Student: The target is a CPCC family cysteine-rich protein from Bacillales, with this sequence: MHRFNCPCCNYPTLEERRGWEICCLCNWEDDGKDDPLADKVWGGPNPDYSLTEARENFKKRYIMYRDRRRILKQTNKEIQTKRNLINAFEKLRTANNESTQQIWQEIDSFEKELYKLN

The starting design is a 77-residue minibinder: SEALRQLLKKELREALQEVFKQGFSKESNEEATELSRHYKYKLALSETEEEKQKLRAKMIKEFSELMAKLKARKAAQ

The predicted pose of the binder on its target:
């Protein structure tokens, strides 16, 4: 399995770059507009968001959006699942070969939970 | 099954890009993005070739209906 980091959340949630994939953690749609262009609003599939703002919003609220309706739509279960998924990705950073397969199984399970929760 | 999954990913991307080419409003483009997210998650959860084939048919139909709806909305403004 080969994954690429989402430019917004910096976790390996994408199967390819610049493919208009939607990151399951932050909802950023990867149209290829990232560093050094992070401060610009391009008006693509992330309409009035710069990557810089999306990153700040994700750090605070686990989602790229600023509007209250989208923030509050996230249930407690969804937020906890995102926290679990982030923790699993962080464990990958220091994982040895033996634990890497188990950690990816945890990641797959949490991703599927997110997909079921919408 | 992997070939069909990749085809669906490509078709979904192209359907969304085609909506964005039309110059619709922010709200209209958000409708298309939400529909795209819906199908990306359903595809990720699908397990069989038959499930993916049914999903492809629904996706094609719903994006066609959405495009017609958005064009009519734009023409009315």
């Amino acid at each position: 399995m080969h994954r690429f980091n989402c430019p917004c959340c910096n976790y390996p949630t994408l199967e390819e770059r610049r493919g208009w994939e939607i990151c399951c953690l932050c909802n950023w749609e990867d149209d290829g507009k990232d560093d050094p262009l992070a401060d610009k609003v391009w008006g693509g599939p992330n309409p009035d968001y710069s990557l810089t703002e999306a990153r700040e919003n994700f750090k605070k609220r686990y989602i790229m959006y600023r509007d209250r309706r989208r923030i509050l739509k996230q249930t407690n279960k969804e937020i906890q699942t995102k926290r679990n998924l982030i923790n699993a990705f962080e464990k990958l950073r220091t994982a040895n070969n033996e634990s890497t397969q188990q950690i990816w199984q945890e990641i797959d399970s949490f991703e599927k939970e997110l997909y079921k929760l919408n | 099954s992997e070939a069909l999954r990749q085809l669906l990913k490509k078709e979904l991307r192209e359907a969304l890009q085609e909506v964005f080419k039309q110059g619709f409003s922010k709200e209209s483009n958000e409708e298309a993005t939400e529909l795209s997210r819906h199908y990306k998650y359903k595809l990720a959860l699908s397990e069989t070739e038959e499930e993916k084939q049914k999903l492809r048919a629904k996706m094609i139909k719903e994006f066609s209906e959405l495009m017609a709806k958005l064009k009519a909305r734009k023409a009315a403004q």

How does it sit on the target?

Tutor: Every structure and outcome here is computed, and none rests on a binding measurement. The binder uses helices 1 and 2, while helix 3 stays out of the interface. On helix 1, R5 and K9 form salt bridges with target E15, and R13 with target E16. Binder R13, L16, Q17 and F20 gather around the target's W20, a tryptophan on a strand.

On helix 2, K26 pairs with target D48 and E30 with target R70. Binder R37 and K40 both lie against target I22, with R37 hydrogen-bonding to target Y65 and K40 pairing with target E29. Farther along, binder Y41, A44 and L45 meet Y115 on a target helix. This design is our first reference.

Student: What do Y41->H and E62->A do in round 1?

Tutor: The modelled interaction is about as strong as before, so the reference stays. The smaller histidine keeps the contact with target Y115 but gives up target N118. Binder position 62, on helix 3, has no lasting contact with the target in either form.

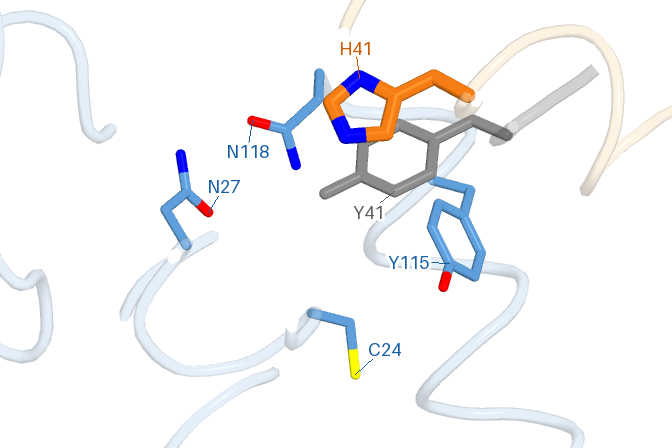
Y41->H near target Y115 and N118, with the old side chain in gray, the new one in orange and target residues in blue. Here and below, any dashes link polar atoms that lie close in one sampled model; the text goes by what most predictions agree on, which may be fewer bonds.

Student: And T33->V in round 2?

Tutor: Predicted affinity hardly moves, and the mutation is not kept. The threonine on helix 2 only grazes target I22, E29 and P45. Valine trades the hydroxyl for a methyl and rests against P45, a reasonable nonpolar match that brings no clear gain here.

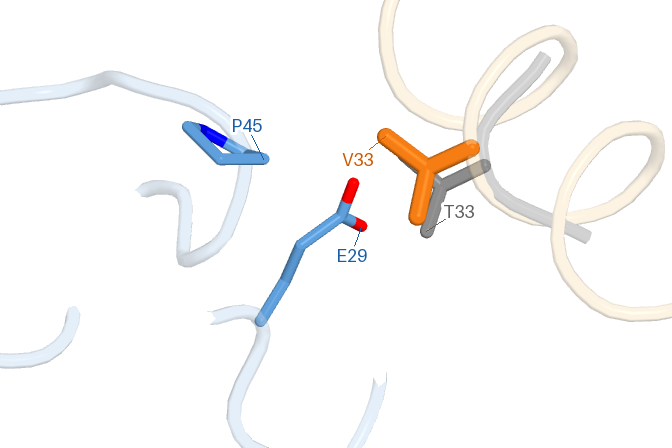
T33->V beside target E29 and P45.

Student: Round 3 combines R5->K, K26->E and E30->P. What happens?

Tutor: The calculation strongly disfavors them. Binder K5 still pairs with target E15, but E26 loses the contacts with target P47 and D48, and P30 scarcely reaches target R70. A proline may distort helix 2, and a glutamate may be repelled by D48, though these effects cannot be separated.

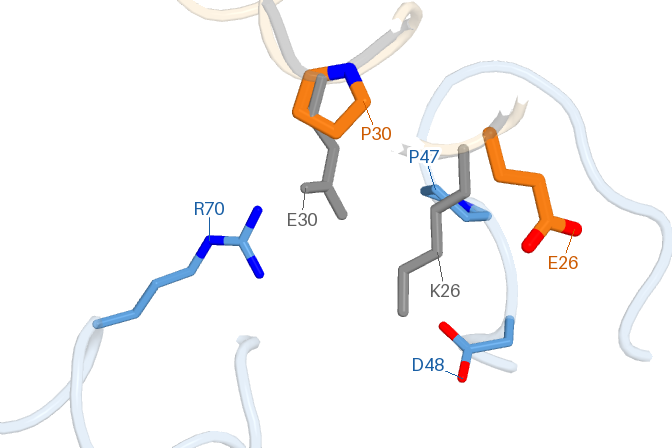
K26->E and E30->P with target P47, D48 and R70.

Student: What about E30->L with Y41->H in round 4?

Tutor: The pair is predicted to stabilize the complex, and this becomes the reference. Binder L30 gives up the salt bridge to target R70 and just brushes target P47. H41 lies against target Y115 and N118 and hydrogen-bonds to the Y115 backbone. Elsewhere, binder T33 settles on target P45 and R37 bonds to the backbone of target N27, while binder K26 loses its salt bridge. The histidine brought no gain in round 1, which hints at position 30 or the combination, but E30->L is not seen alone.

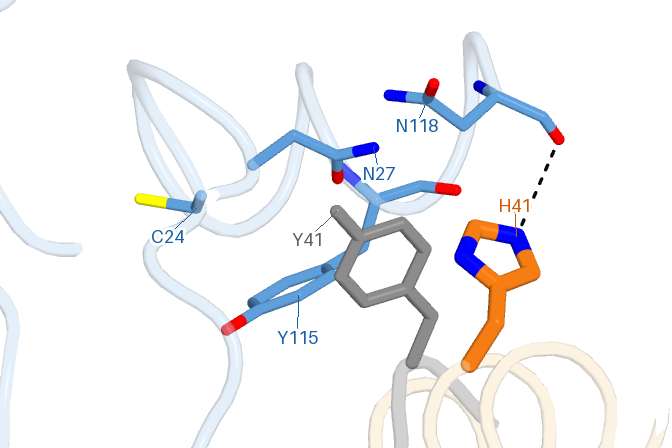
Y41->H among target C24, N27, Y115 and N118.

Student: Round 5 makes the single mutation L30->K. How does it fare?

Tutor: Predicted affinity rises, and K30 is carried forward. Where leucine hardly met the target, lysine lies along target P47 and forms a salt bridge with target D48. Binder K26 regains its own bridge to D48. Lysine seems to suit this loop, offering a hydrocarbon stem to the proline and a positive tip to the aspartate.

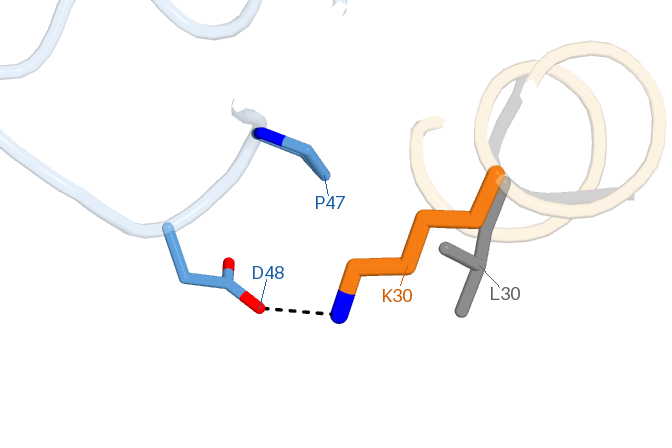
L30->K next to target P47 and D48.

Student: What comes of T33->V, Y39->L and M59->S in round 6?

Tutor: The modelled interaction gets stronger, and all three enter the reference. V33 rests on target P45, as threonine already did, while binder positions 39 and 59 make no steady contact with the target before or after. The contacts do not explain the gain, and no single mutation can claim it.

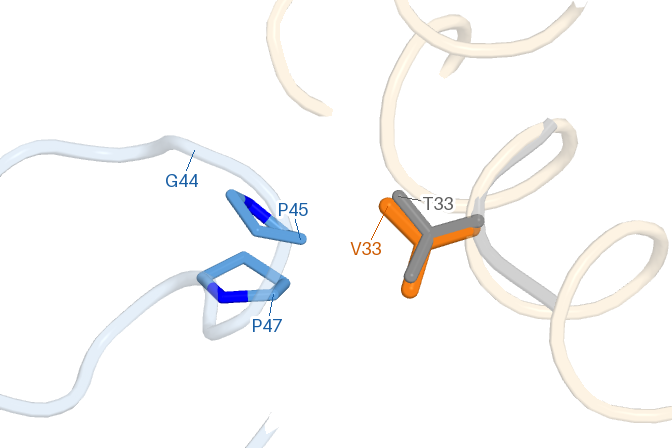
T33->V with target G44, P45 and P47.

Student: Round 7 brings R5->L, L16->F and R37->E. What is the result?

Tutor: Predicted affinity falls sharply, and the binder can no longer be placed reliably. In the reference, R37 lies against target I22 and hydrogen-bonds to target N46, Y65 and the backbones of N27 and P45. Glutamate is shorter and cannot donate such bonds, so it is a plausible cause. However, the binder residues facing target E15 and W20 change too.

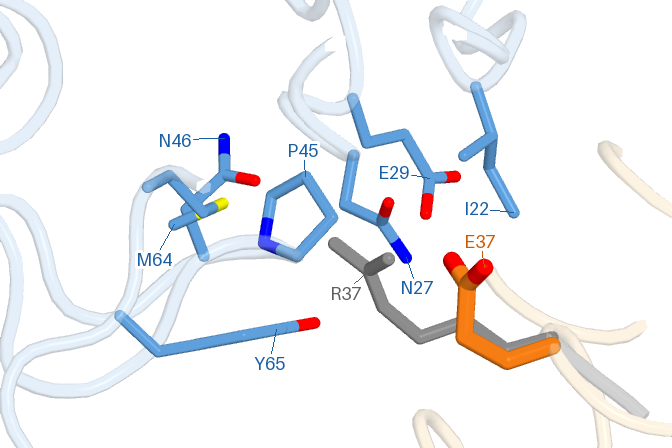
R37->E laid onto the reference pose, among target I22, N27, P45, N46 and Y65.

Student: And R37->P alone, in round 8?

Tutor: It is predicted to destabilize the complex greatly, again leaving no trustworthy pose. This time position 37 is isolated. Proline cannot supply arginine's hydrogen bonds and may also bend helix 2, so both effects could contribute.

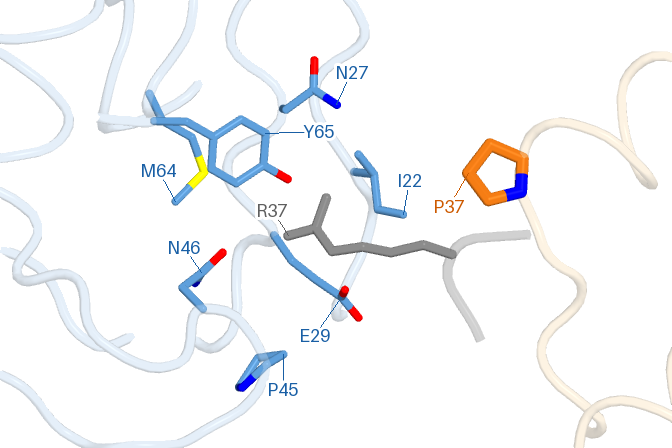
R37->P superimposed on the reference pose, with target I22, N27, P45, N46 and Y65.

Student: How do K9->H and R13->Q do in round 9?

Tutor: The modelled interaction gets much weaker. H9 loses the salt bridge to target E15 and only skims target G19, W20 and E21. Q13 keeps target W20 but loses G19. Binder E2 also ends up near target E15, like charge against like. Taking positive charge from helix 1 probably suits this acidic patch poorly.

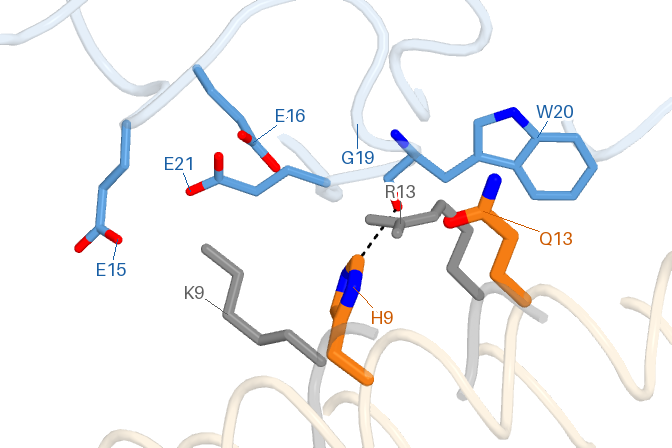
K9->H and R13->Q facing target E15, E16, G19, W20 and E21.

Student: Round 10 has R5->V, F20->W and K30->Y. Where does that land?

Tutor: It is heavily disfavored by the calculation. V5 loses the bridge to target E15. Y30 loses the bridge to target D48, though it keeps target P47 and hydrogen-bonds to target R70. The binder's new tryptophan touches the same residues as phenylalanine did, yet binder L16 comes away from the target's W20. Lost charge pairs and crowding are both possible causes.

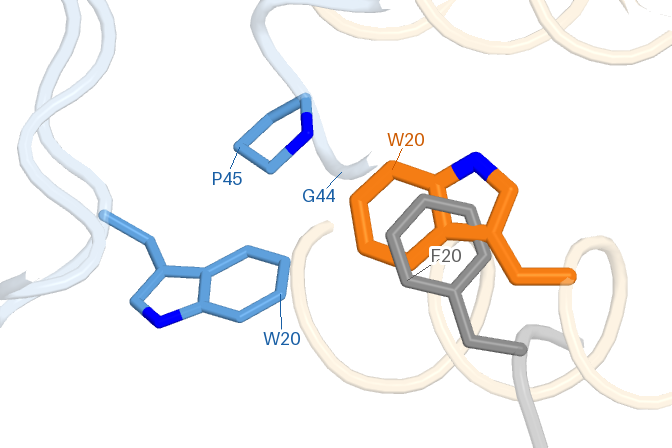
Binder F20->W against target W20, G44 and P45.

Student: What about F20->M, K26->L and K30->R in round 11?

Tutor: Predicted affinity stays about level, so the round 6 design remains the reference. M20 holds target W20 and G44 but not P45. L26 gives up its bridge to target D48, while R30 keeps lysine's contacts with P47 and D48. Binder K9 and R13 gain bridges to target E21 and E16, respectively. One positive partner for D48 may be enough.

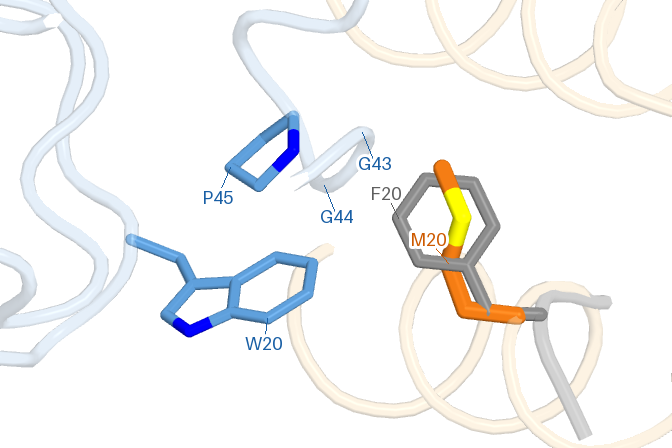
F20->M beside target W20, G44 and P45.

Student: And R13->K with S64->G in round 12?

Tutor: The calculation has no real preference, and neither is kept. Lysine lies against target G19 and W20 just as arginine does, suggesting that either long, positive side chain serves. Binder position 64, on helix 3, stays clear of the target.

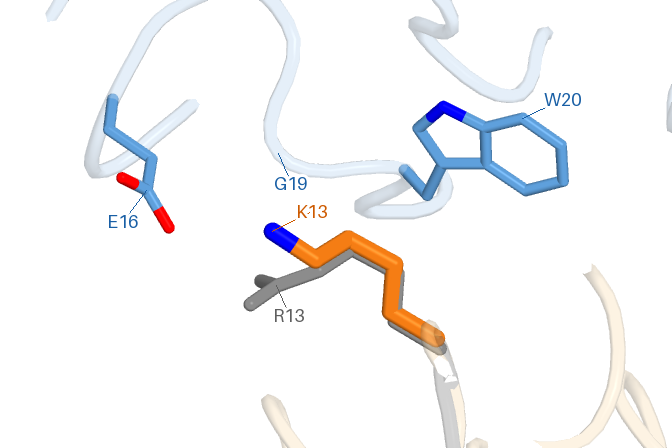
R13->K near target E16, G19 and W20.

Student: Round 13 is K26->A by itself. What does it do?

Tutor: The modelled interaction is essentially unchanged, and the reference stands. Alanine loses the salt bridge to target D48 at no evident cost, perhaps because binder K30 still pairs with that aspartate. A salt bridge visible in a structure need not contribute much.

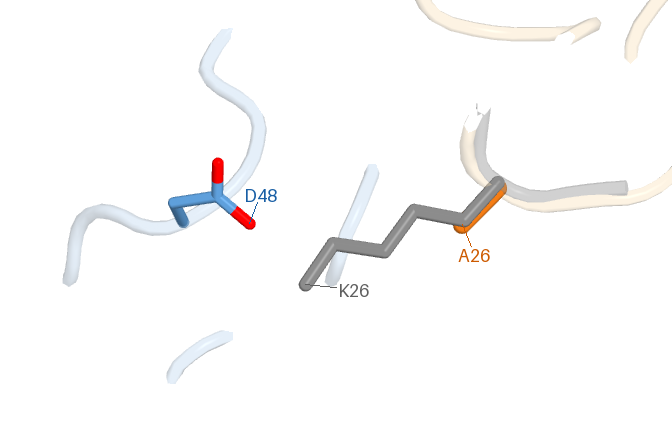
K26->A with target D48.

Student: What follows from Q6->R and F20->L in round 14?

Tutor: Predicted stability is much the same, so neither goes forward. Binder Q6 only grazed target E15, and R6 finds no steady partner. Like methionine, L20 keeps target W20 and G44 while losing P45. The position seems able to do without an aromatic ring.

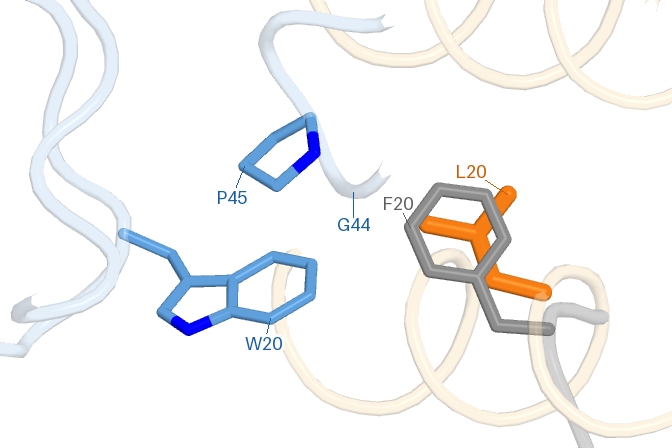
F20->L alongside target W20, G44 and P45.

Student: Round 15 combines R5->G, K26->R and R37->L. How does it turn out?

Tutor: Predicted affinity falls steeply, with no dependable pose from which to read new contacts. Leucine suits a helix but cannot make the side-chain hydrogen bonds of binder R37, which fits the idea that those bonds matter. Still, glycine removes a partner for target E15 and may loosen helix 1, so the blame may be shared.

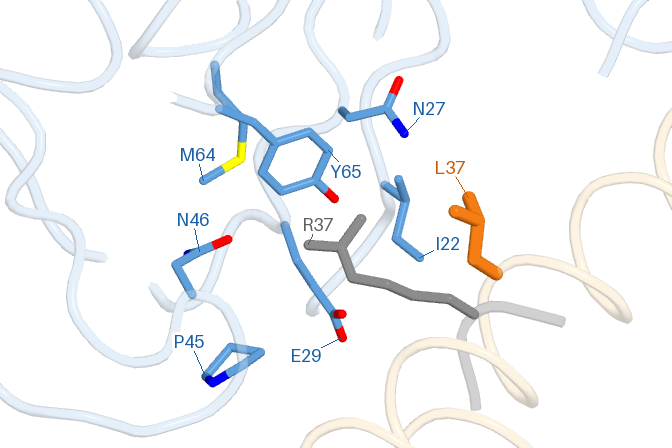
R37->L placed on the reference pose, amid target I22, N27, P45, N46 and Y65.

Student: And L45->V in round 16?

Tutor: It is neither favored nor disfavored by the calculation, and leucine stays. On helix 2, L45 touches target Y115 and K116, whereas the shorter valine reaches only Y115. The K116 contact appears to add little.

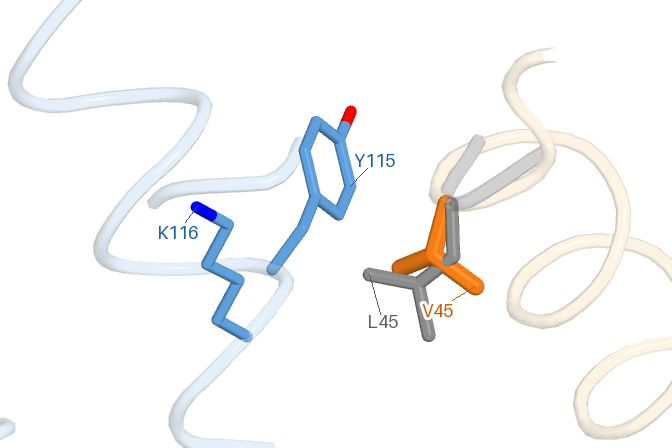
L45->V by target Y115 and K116.

Student: What does K9->N do in round 17?

Tutor: The modelled interaction gets weaker. Asparagine exchanges the salt bridge with target E15 for a hydrogen bond to the backbone of target G19, and binder R13 loses its contact with G19. As in round 9, binder E2 sits close to E15. Lysine's charge probably both attracts that glutamate and offsets the repulsion.

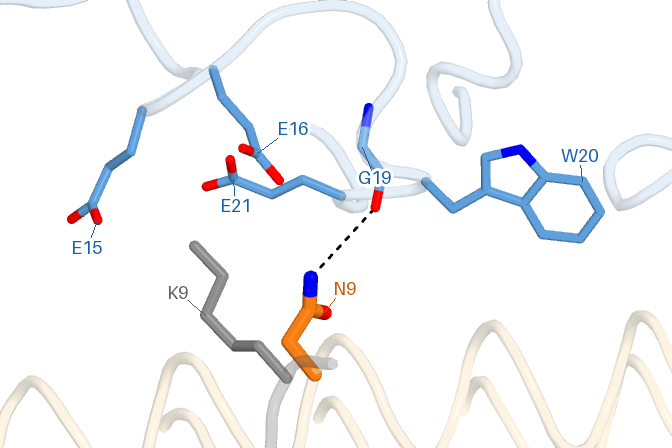
K9->N among target E15, E16, G19, W20 and E21.

Student: How about L16->R in round 18?

Tutor: That mutation is predicted to destabilize the complex severely. Arginine still touches target W20 and even adds a salt bridge to target E29, with further bridges forming along helix 1. But binder R13 loses target W20, F20 loses target P45, and K30 loses target P47. A long, charged side chain in this nonpolar cluster likely costs more in packing and lost hydration than the bridges repay.

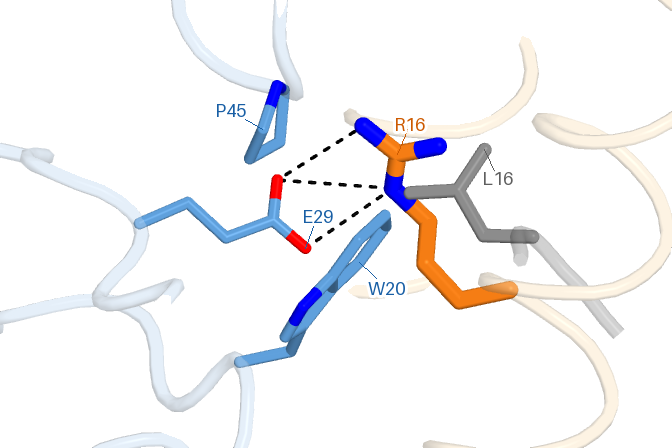
L16->R with target W20, E29 and P45.

Student: Round 19 pairs A44->Q with F63->M. What changes?

Tutor: Predicted affinity holds roughly steady, and the reference is retained. Glutamine rests on target Y115 as alanine did, so there seems to be room for a longer side chain but no reward. Binder position 63, on helix 3, has no steady target contact either way.

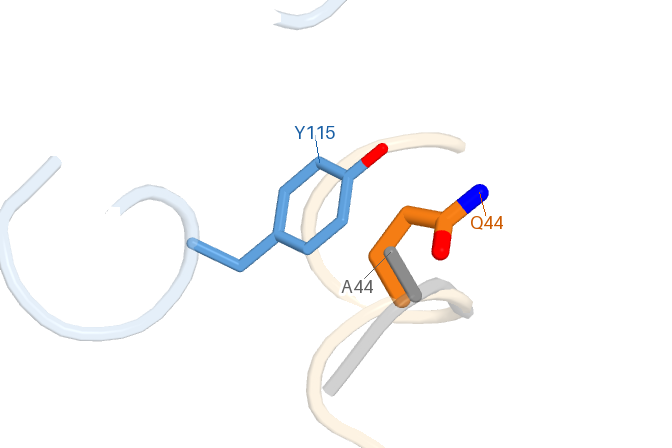
A44->Q against target Y115.

Student: Which design comes out best overall?

Tutor: The round 6 design, whose modelled interaction is far stronger than that of the start. It carries E30->K, T33->V, Y39->L, Y41->H and M59->S, and reads: SEALRQLLKKELREALQEVFKQGFSKESNKEAVELSRHLKHKLALSETEEEKQKLRAKSIKEFSELMAKLKARKAAQ

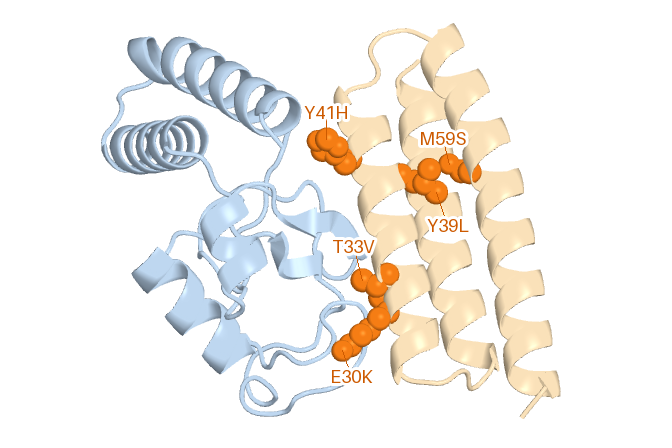
The whole final complex, with the target in pale blue, the binder in pale orange and side chains that differ from the start as orange spheres.

Student: So what does this target want from a binder?

Tutor: On helix 1, the predictions favor positive charge facing target E15, most clearly at binder position 9. Positions 5 and 13 point the same way, though they change only alongside other mutations. Around target W20, the preference is for nonpolar packing, with leucine at binder 16 and phenylalanine, methionine or leucine at 20.

On helix 2, they favor arginine at 37 for its hydrogen bonds, and lysine or arginine at 30 to meet target P47 and D48. The best design also sets V33 on target P45, K40 against target E29 and H41 on target Y115, though their separate worth is unsettled. Binder positions 26, 44 and 45 tolerate some change.

The calculation argues against replacing binder R37, removing the charge at 9 or putting arginine at 16, and it disfavors both variants with a proline in helix 2.